A glutamine near the end of a helix marks this site, and two loops of the starting nanobody meet on it. The target is a YukD-family type VII secretion protein from Latilactobacillus, or possibly one domain of it.

Target sequence: MVKKTSIAIALQYQTQSFDLQVPRYVTTQRLESLIALNLQQLKIELPQQWRLSLQGKQLRLAPDQLLANYPVSDGDQFIIQEVVENKHDTNQ

Starting nanobody: QLQLVESGGGLVQAGGSMRLSCAASGSIGGYMVGWHRQAPGKQRELVAAIYEEVMIIDDSVKGRFTISRDNTKNTVYLQMNSLKVEDTAVYYCARVDYDENLEFYWGQGTQVTVSS

Predicted complex (target, then binder):
Amino acid sequence: MVKKTSIAIALQYQTQSFDLQVPRYVTTQRLESLIALNLQQLKIELPQQWRLSLQGKQLRLAPDQLLANYPVSDGDQFIIQEVVENKHDTNQ
Amino acid sequence: QLQLVESGGGLVQAGGSMRLSCAASGSIGGYMVGWHRQAPGKQRELVAAIYEEVMIIDDSVKGRFTISRDNTKNTVYLQMNSLKVEDTAVYYCARVDYDENLEFYWGQGTQVTVSS
Repeated sequence: MVKKTSIAIALQYQTQSFDLQVPRYVTTQRLESLIALNLQQLKIELPQQWRLSLQGKQLRLAPDQLLANYPVSDGDQFIIQEVVENKHDTNQ
Repeated sequence: QLQLVESGGGLVQAGGSMRLSCAASGSIGGYMVGWHRQAPGKQRELVAAIYEEVMIIDDSVKGRFTISRDNTKNTVYLQMNSLKVEDTAVYYCARVDYDENLEFYWGQGTQVTVSS
């Protein structure tokens, strides 16, 4: 039995879609870094702050967790979501 | 200075397979490397790239082409299966050097011709 170490995903950003093969045994934070580096090398500019999310699944990918710990499969769609800092939430 | 030398191109029948190789004179392990192609009268386009553990595959070749590398040989491969006439192009190996204004280092290219 062969353990699966990578998955094929579709990455959505604005009107573009990228077909990627990505490692499963990396943290979400590392995966985001790898994606950023790859898109930057293709001269694709990303927002200053962003995160990965899964289309059609109610999951928030925690930065310190391995992608392999989540129920992701070949063909899943990942979305680059811009993060807007909000300073209004401070209490006290 | 980095040298990239492609090999493995030639004439192949539609539905056939071909494997391209790109030998680098220096390290490829810390860089994005990949394959682009240029058909006559068209712009050069990305086919596949690999950086670290991430591979980018163009939709037109998804499921048919596979990129890989062997860092001990400083070599990048493109396995092309189920070839179509539309895949006819000059195929270029490239390495991207992010620190030098995103300069591409290109090979001289290898012709792939797919006949019906």

All structures and binding effects here are computed, not measured. Numbering is sequential along each chain and follows no antibody scheme.

That glutamine, Gln41, shares the target's helix with Arg30, Leu34, Leu37 and Asn38, and a strand running from Phe18 to Pro23 lies alongside. The nanobody's CDR2 pairs with this strand backbone to backbone and reaches onto the helix, which CDR1 and CDR3 also touch. Each mutant is compared with the reference, the best design up to that point.

## Mutant 1: three loops

Met32Ser in CDR1, Tyr51Phe in CDR2 and Phe104Ile in CDR3 together make the modelled interaction much stronger. Where methionine only packed against the target's Asn38 and Gln41, serine hydrogen-bonds to both. Phe51, lacking the hydroxyl, keeps its contacts with target Leu37 and Asn38 and adds Leu34. Ile104 reaches Gln41 and Lys43, whereas the phenylalanine had no lasting contact.

The nanobody's His36 and Ala49 also engage Gln41, suggesting a closer fit around it, although a few packing contacts elsewhere go. No single mutation can take the credit, and all three carry forward in the new reference.

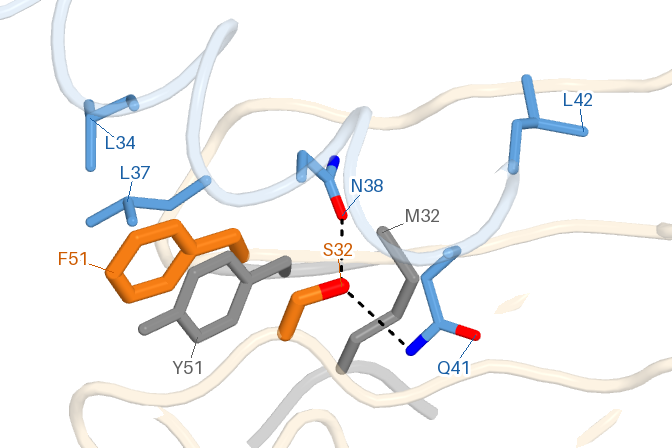
Met32Ser and Tyr51Phe beside target Leu34, Leu37, Asn38 and Gln41, with old side chains gray, new ones orange and target residues blue. Here and below, any dashes link polar atoms that lie close in one sampled model; the description keeps to bonds found in a majority of the models.

## Mutant 2: position 56

Ile56Asn is strongly disfavored by the calculation. This CDR2 isoleucine bridges the target's strand and helix, touching Leu20, Asn38 and Leu39. The mutant has no reliable pose, but a polar amide is probably a poor partner for those leucines.

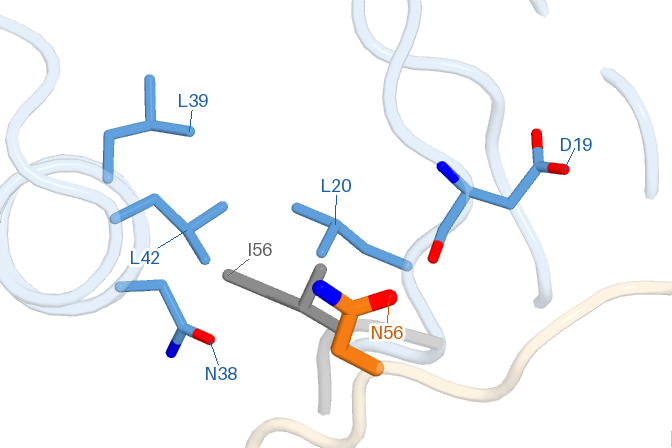
Ile56Asn with target Leu20, Asn38 and Leu39.

## Mutant 3: position 98

With Tyr98Asn in CDR3, the modelled interaction gets weaker. The tyrosine rests on target Leu37, which the shorter asparagine only grazes, and the nanobody's Ala94 and Ile104 lose their contacts with Gln41. The ring may help seat the whole loop, and it stays in the reference.

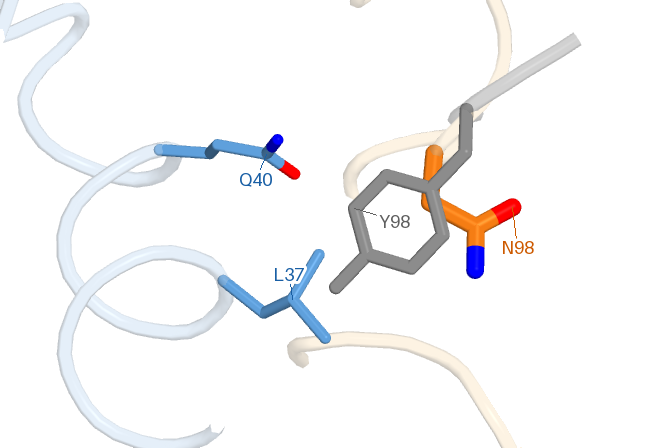
Tyr98Asn beside target Leu37 and Gln40.

## Mutant 4: positions 32, 49 and 51

Ser32Ala, Ala49Arg and Phe51Lys give a nanobody far less likely to bind, by the model, and its placement is uncertain. Alanine lacks the hydroxyl that bonds to target Asn38 and Gln41. In CDR2, long cationic chains replace a methyl against Gln41 and a ring against Leu34 and Leu37. Any of the three could be responsible.

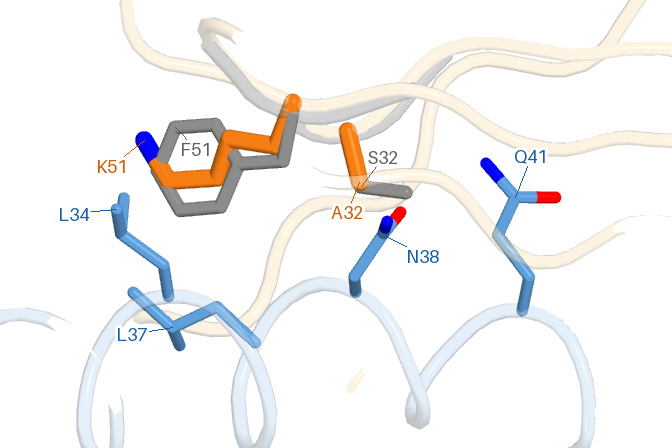
Phe51Lys and Ser32Ala laid onto the reference pose, with target Leu34, Leu37, Asn38 and Gln41.

## Mutant 5: position 96

Val96Tyr is computed to be highly unfavorable. The compact CDR3 valine lies against target Gln40 and Gln41, where there may be no room for a phenol ring. No dependable structure emerges to confirm that.

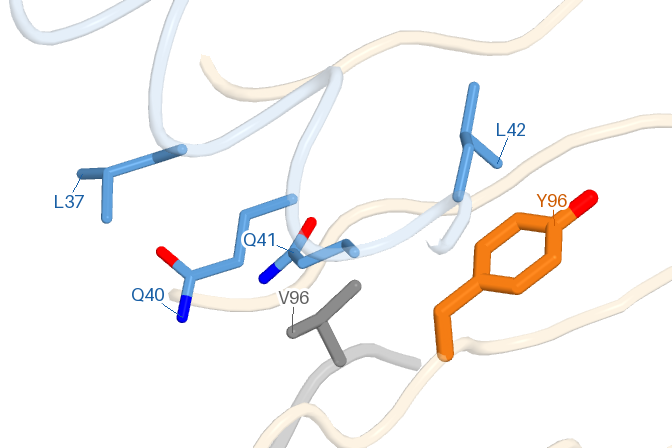
Val96Tyr next to target Gln40 and Gln41.

## Mutant 6: positions 32, 51 and 104

Combining Ser32Ile, Phe51Gly and Ile104Pro greatly weakens the modelled interaction and leaves the pose unresolved. Isoleucine cannot make serine's side-chain hydrogen bonds, glycine has nothing to lay on target Leu34 and Leu37, and proline may distort CDR3 near Lys43. Their separate costs are unknown.

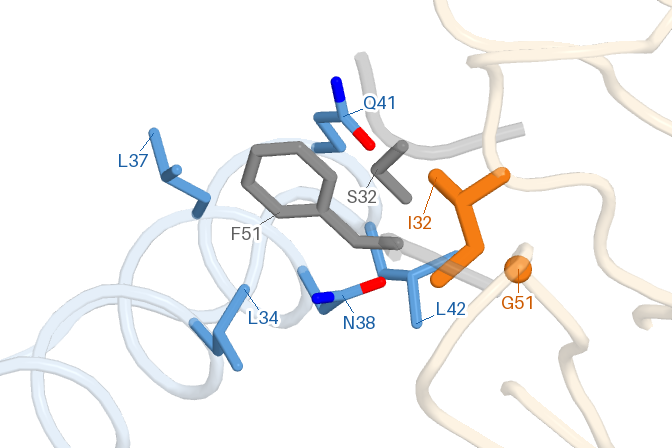
Ser32Ile and Phe51Gly with target Leu34, Leu37, Asn38 and Gln41.

## Mutant 7: position 52

The calculation heavily disfavors Glu52Met in CDR2. Methionine still leans on target Leu34, but the salt bridge to Arg30 is gone. Three hydrogen bonds from the nanobody's Ser32 and His36 to Asn38 and Gln41 also disappear, while Val54 gains packing on Asn38. The charge pair seems to hold the nanobody in register along the helix.

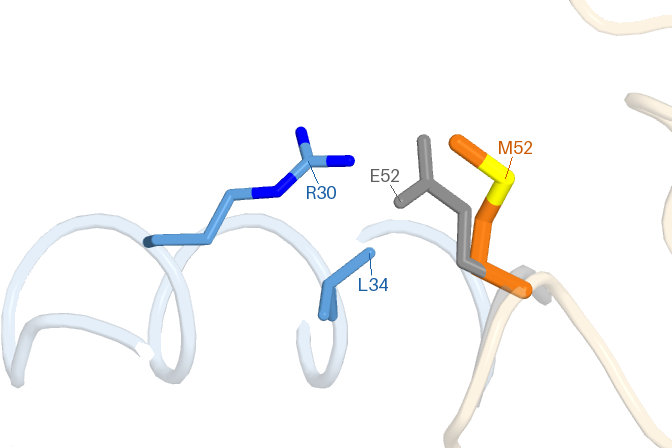
Glu52Met beside target Arg30 and Leu34.

## Mutant 8: positions 32, 56 and 98

Ser32Arg, Ile56Arg and Tyr98Gly make predicted binding much less likely, with no trustworthy pose. One arginine replaces a small side chain at target Asn38 and Gln41, the other would bring charge between Leu20 and Leu39, and glycine removes the ring from Leu37. Crowding, buried charge and lost packing could all contribute.

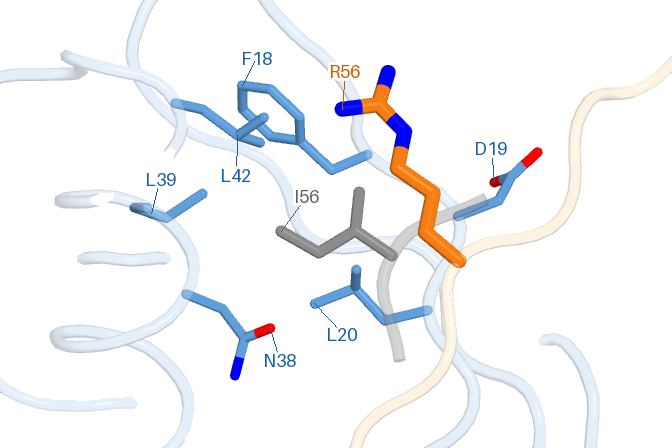
Ile56Arg among target Phe18, Leu20, Asn38 and Leu39.

## Mutant 9: positions 32, 49 and 53

Ser32Met, Ala49Asn and Glu53Gln are together computed to be very unfavorable. The restored methionine packs against target Asn38 and Gln41 without hydrogen bonds, and Asn49 loses alanine's contact with Gln41. Gln53 touches Pro23 as the glutamate did. The pose shifts, breaking the bond from the nanobody's His36 to Gln41 and some packing on the helix, perhaps because the added bulk pushes the two surfaces apart.

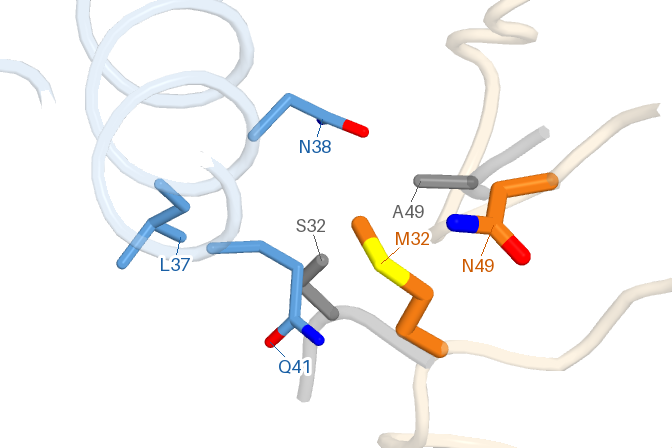
Ser32Met and Ala49Asn near target Leu37, Asn38 and Gln41.

## Mutant 10: position 33

Val33Gly in CDR1 is favored by the calculation. Valine hardly reaches target Gln41, whereas glycine hydrogen-bonds to it through the backbone. The nanobody's Ile50 backbone now does the same, and Ile56 gains a contact with target Phe18. Removing the side chain plausibly lets the glutamine approach the main chain. Ser32 gives up its hydrogen bonds in the exchange, so they appear replaceable. This mutant becomes the reference.

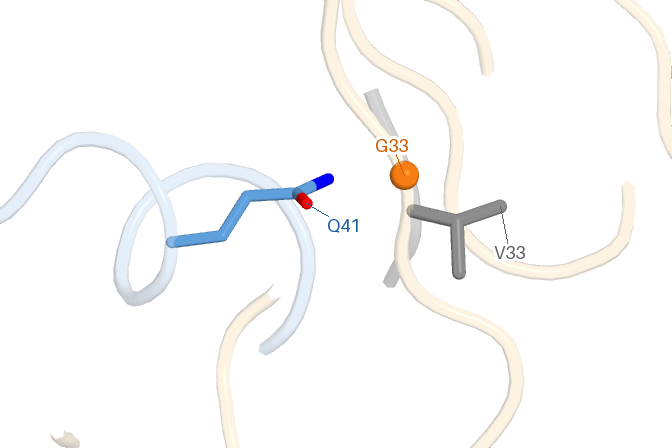
Val33Gly beside target Gln41.

## Mutant 11: positions 51, 54 and 55

With Phe51Ile, Val54Thr and Met55Thr, all in CDR2, the modelled interaction becomes far weaker, and the complex cannot be placed reliably. In the reference, Phe51 covers the target's helix, Val54 nestles among Leu20, Val22 and Leu34, and Met55 pairs with Gln21. Losing the ring or putting a hydroxyl among hydrocarbons could each be costly.

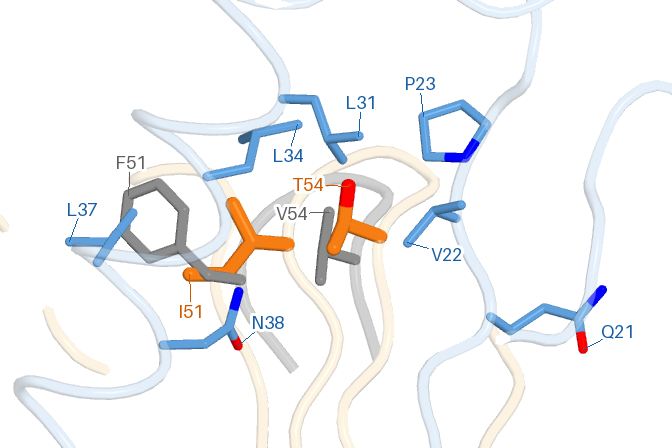
Val54Thr and Phe51Ile with target Val22, Leu34, Leu37 and Asn38.

## Mutant 12: position 54

Val54Leu alone is sharply disfavored in the calculation. Leucine is hydrophobic too, so the likely problem is shape: the space between target Leu20, Val22 and Leu34 may fit a short, beta-branched side chain and nothing longer. Without a settled pose, that remains an inference.

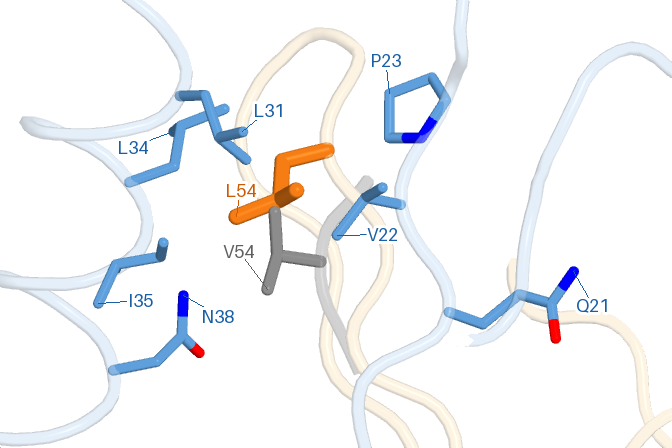
Val54Leu near target Val22, Leu31, Leu34 and Ile35.

## Mutant 13: positions 33, 53 and 96

By the model, Gly33Pro, Glu53Asp and Val96Ile leave the nanobody much less likely to bind, and no clear arrangement emerges. Proline removes the amide hydrogen and constrains the backbone just where glycine bonds to target Gln41. That makes it a natural suspect, but the shorter acid at Pro23 and the larger isoleucine at Gln41 may also matter.

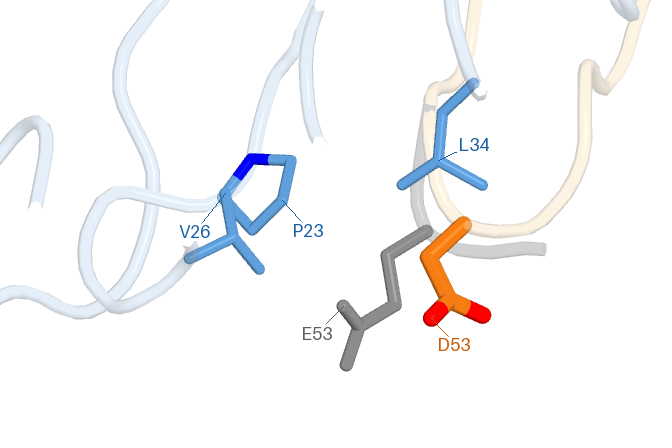
Glu53Asp laid onto the reference pose, with target Pro23, Val26 and Leu34.

## Mutant 14: position 98 alongside Gly33

Tyr98Asn, now in the Gly33 background, is computed to be strongly unfavorable. Here the tyrosine both rests on target Leu37 and hydrogen-bonds to its backbone. Having more to lose may explain the larger penalty this time, although the mutant's own contacts are uncertain.

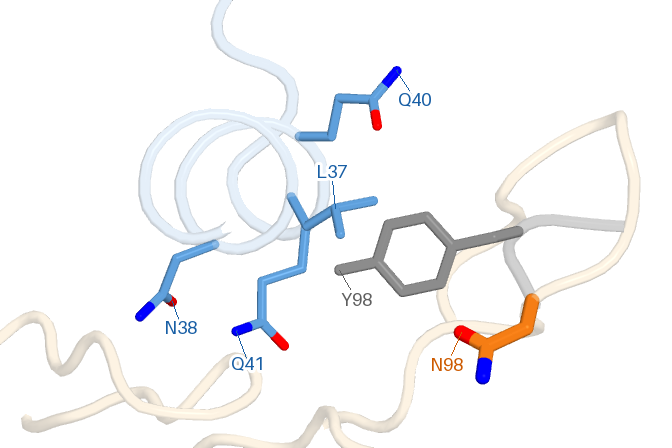
Tyr98Asn laid onto the reference pose, with target Leu37, Asn38, Gln40 and Gln41.

## Mutant 15: positions 49, 98 and 104

Ala49Tyr, Tyr98His and Ile104Thr weaken the modelled interaction greatly. Tyr49 packs against target Asn38 and Gln41, which alanine only brushed, but His98 leaves Leu37 and Thr104 leaves Lys43. The backbone bonds from the nanobody's Gly33 and Ile50 to Gln41, and from Val54 to Asn38, all break. The extra packing apparently cannot repay these losses.

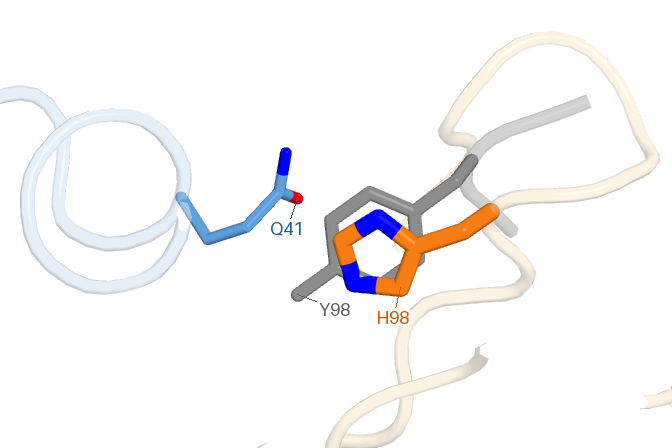
Tyr98His near target Gln41, with the reference nanobody laid onto the new pose.

## Mutant 16: positions 57, 102 and 104

The calculation disfavors Ile57Tyr, Leu102Asp and Ile104Tyr by a wide margin. Tyr57 keeps CDR2's backbone pairing with target Asp19. In CDR3, Asp102 trades a backbone bond to Lys43 for a hydrogen bond to Gln40, and Tyr104, still against Lys43, joins Tyr98 in bonding to the Gln41 backbone. These contacts do not explain the result.

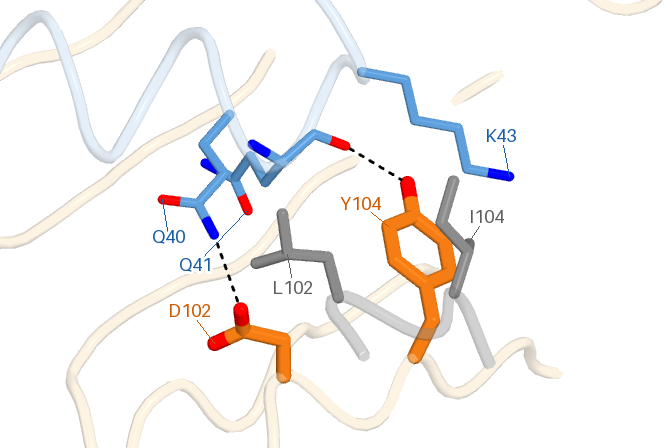
Ile104Tyr and Leu102Asp with target Gln40, Gln41 and Lys43.

## What the target wants

The best design overall is mutant 10, which carries Met32Ser, Val33Gly, Tyr51Phe and Phe104Ile. Its interface is confidently predicted, and its modelled interaction is much stronger than that of the starting nanobody.

Final nanobody: QLQLVESGGGLVQAGGSMRLSCAASGSIGGYSGGWHRQAPGKQRELVAAIFEEVMIIDDSVKGRFTISRDNTKNTVYLQMNSLKVEDTAVYYCARVDYDENLEIYWGQGTQVTVSS

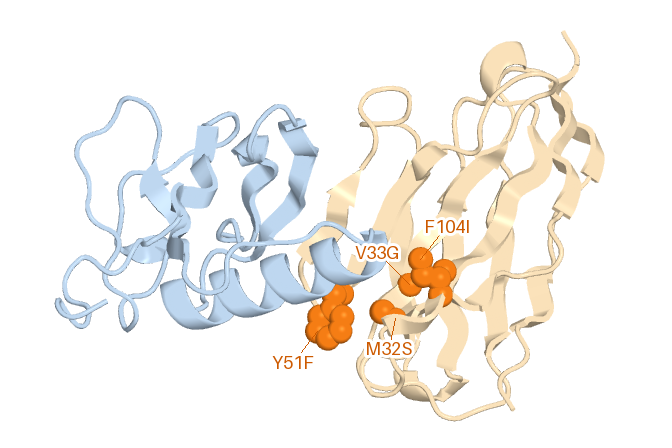
The whole final complex, with the target pale blue, the nanobody pale orange and side chains that differ from the start as orange spheres.

The predictions favor a binder that holds strand and helix together. The nanobody's Met55 and Ile57 pair through their backbones with target Gln21 and Asp19, while framework Lys62 forms a salt bridge with Asp19. Single mutations support a compact valine at 54 and a hydrophobic side chain at 56 between strand and helix, an acid at 52 facing Arg30, and a tyrosine at 98 over Leu37.

Around target Gln41, the calculation prefers room and accessible backbone, with glycine at nanobody position 33 and valine over tyrosine at 96. Ser32, Ala49, Phe51 and Ile104 belong to the favored combination too, though these positions change only in groups. The predictions argue against added bulk around the glutamine, polar groups in the leucine-rich seam and even a modest enlargement at 54, and they do not reliably reward extra hydrogen bonds.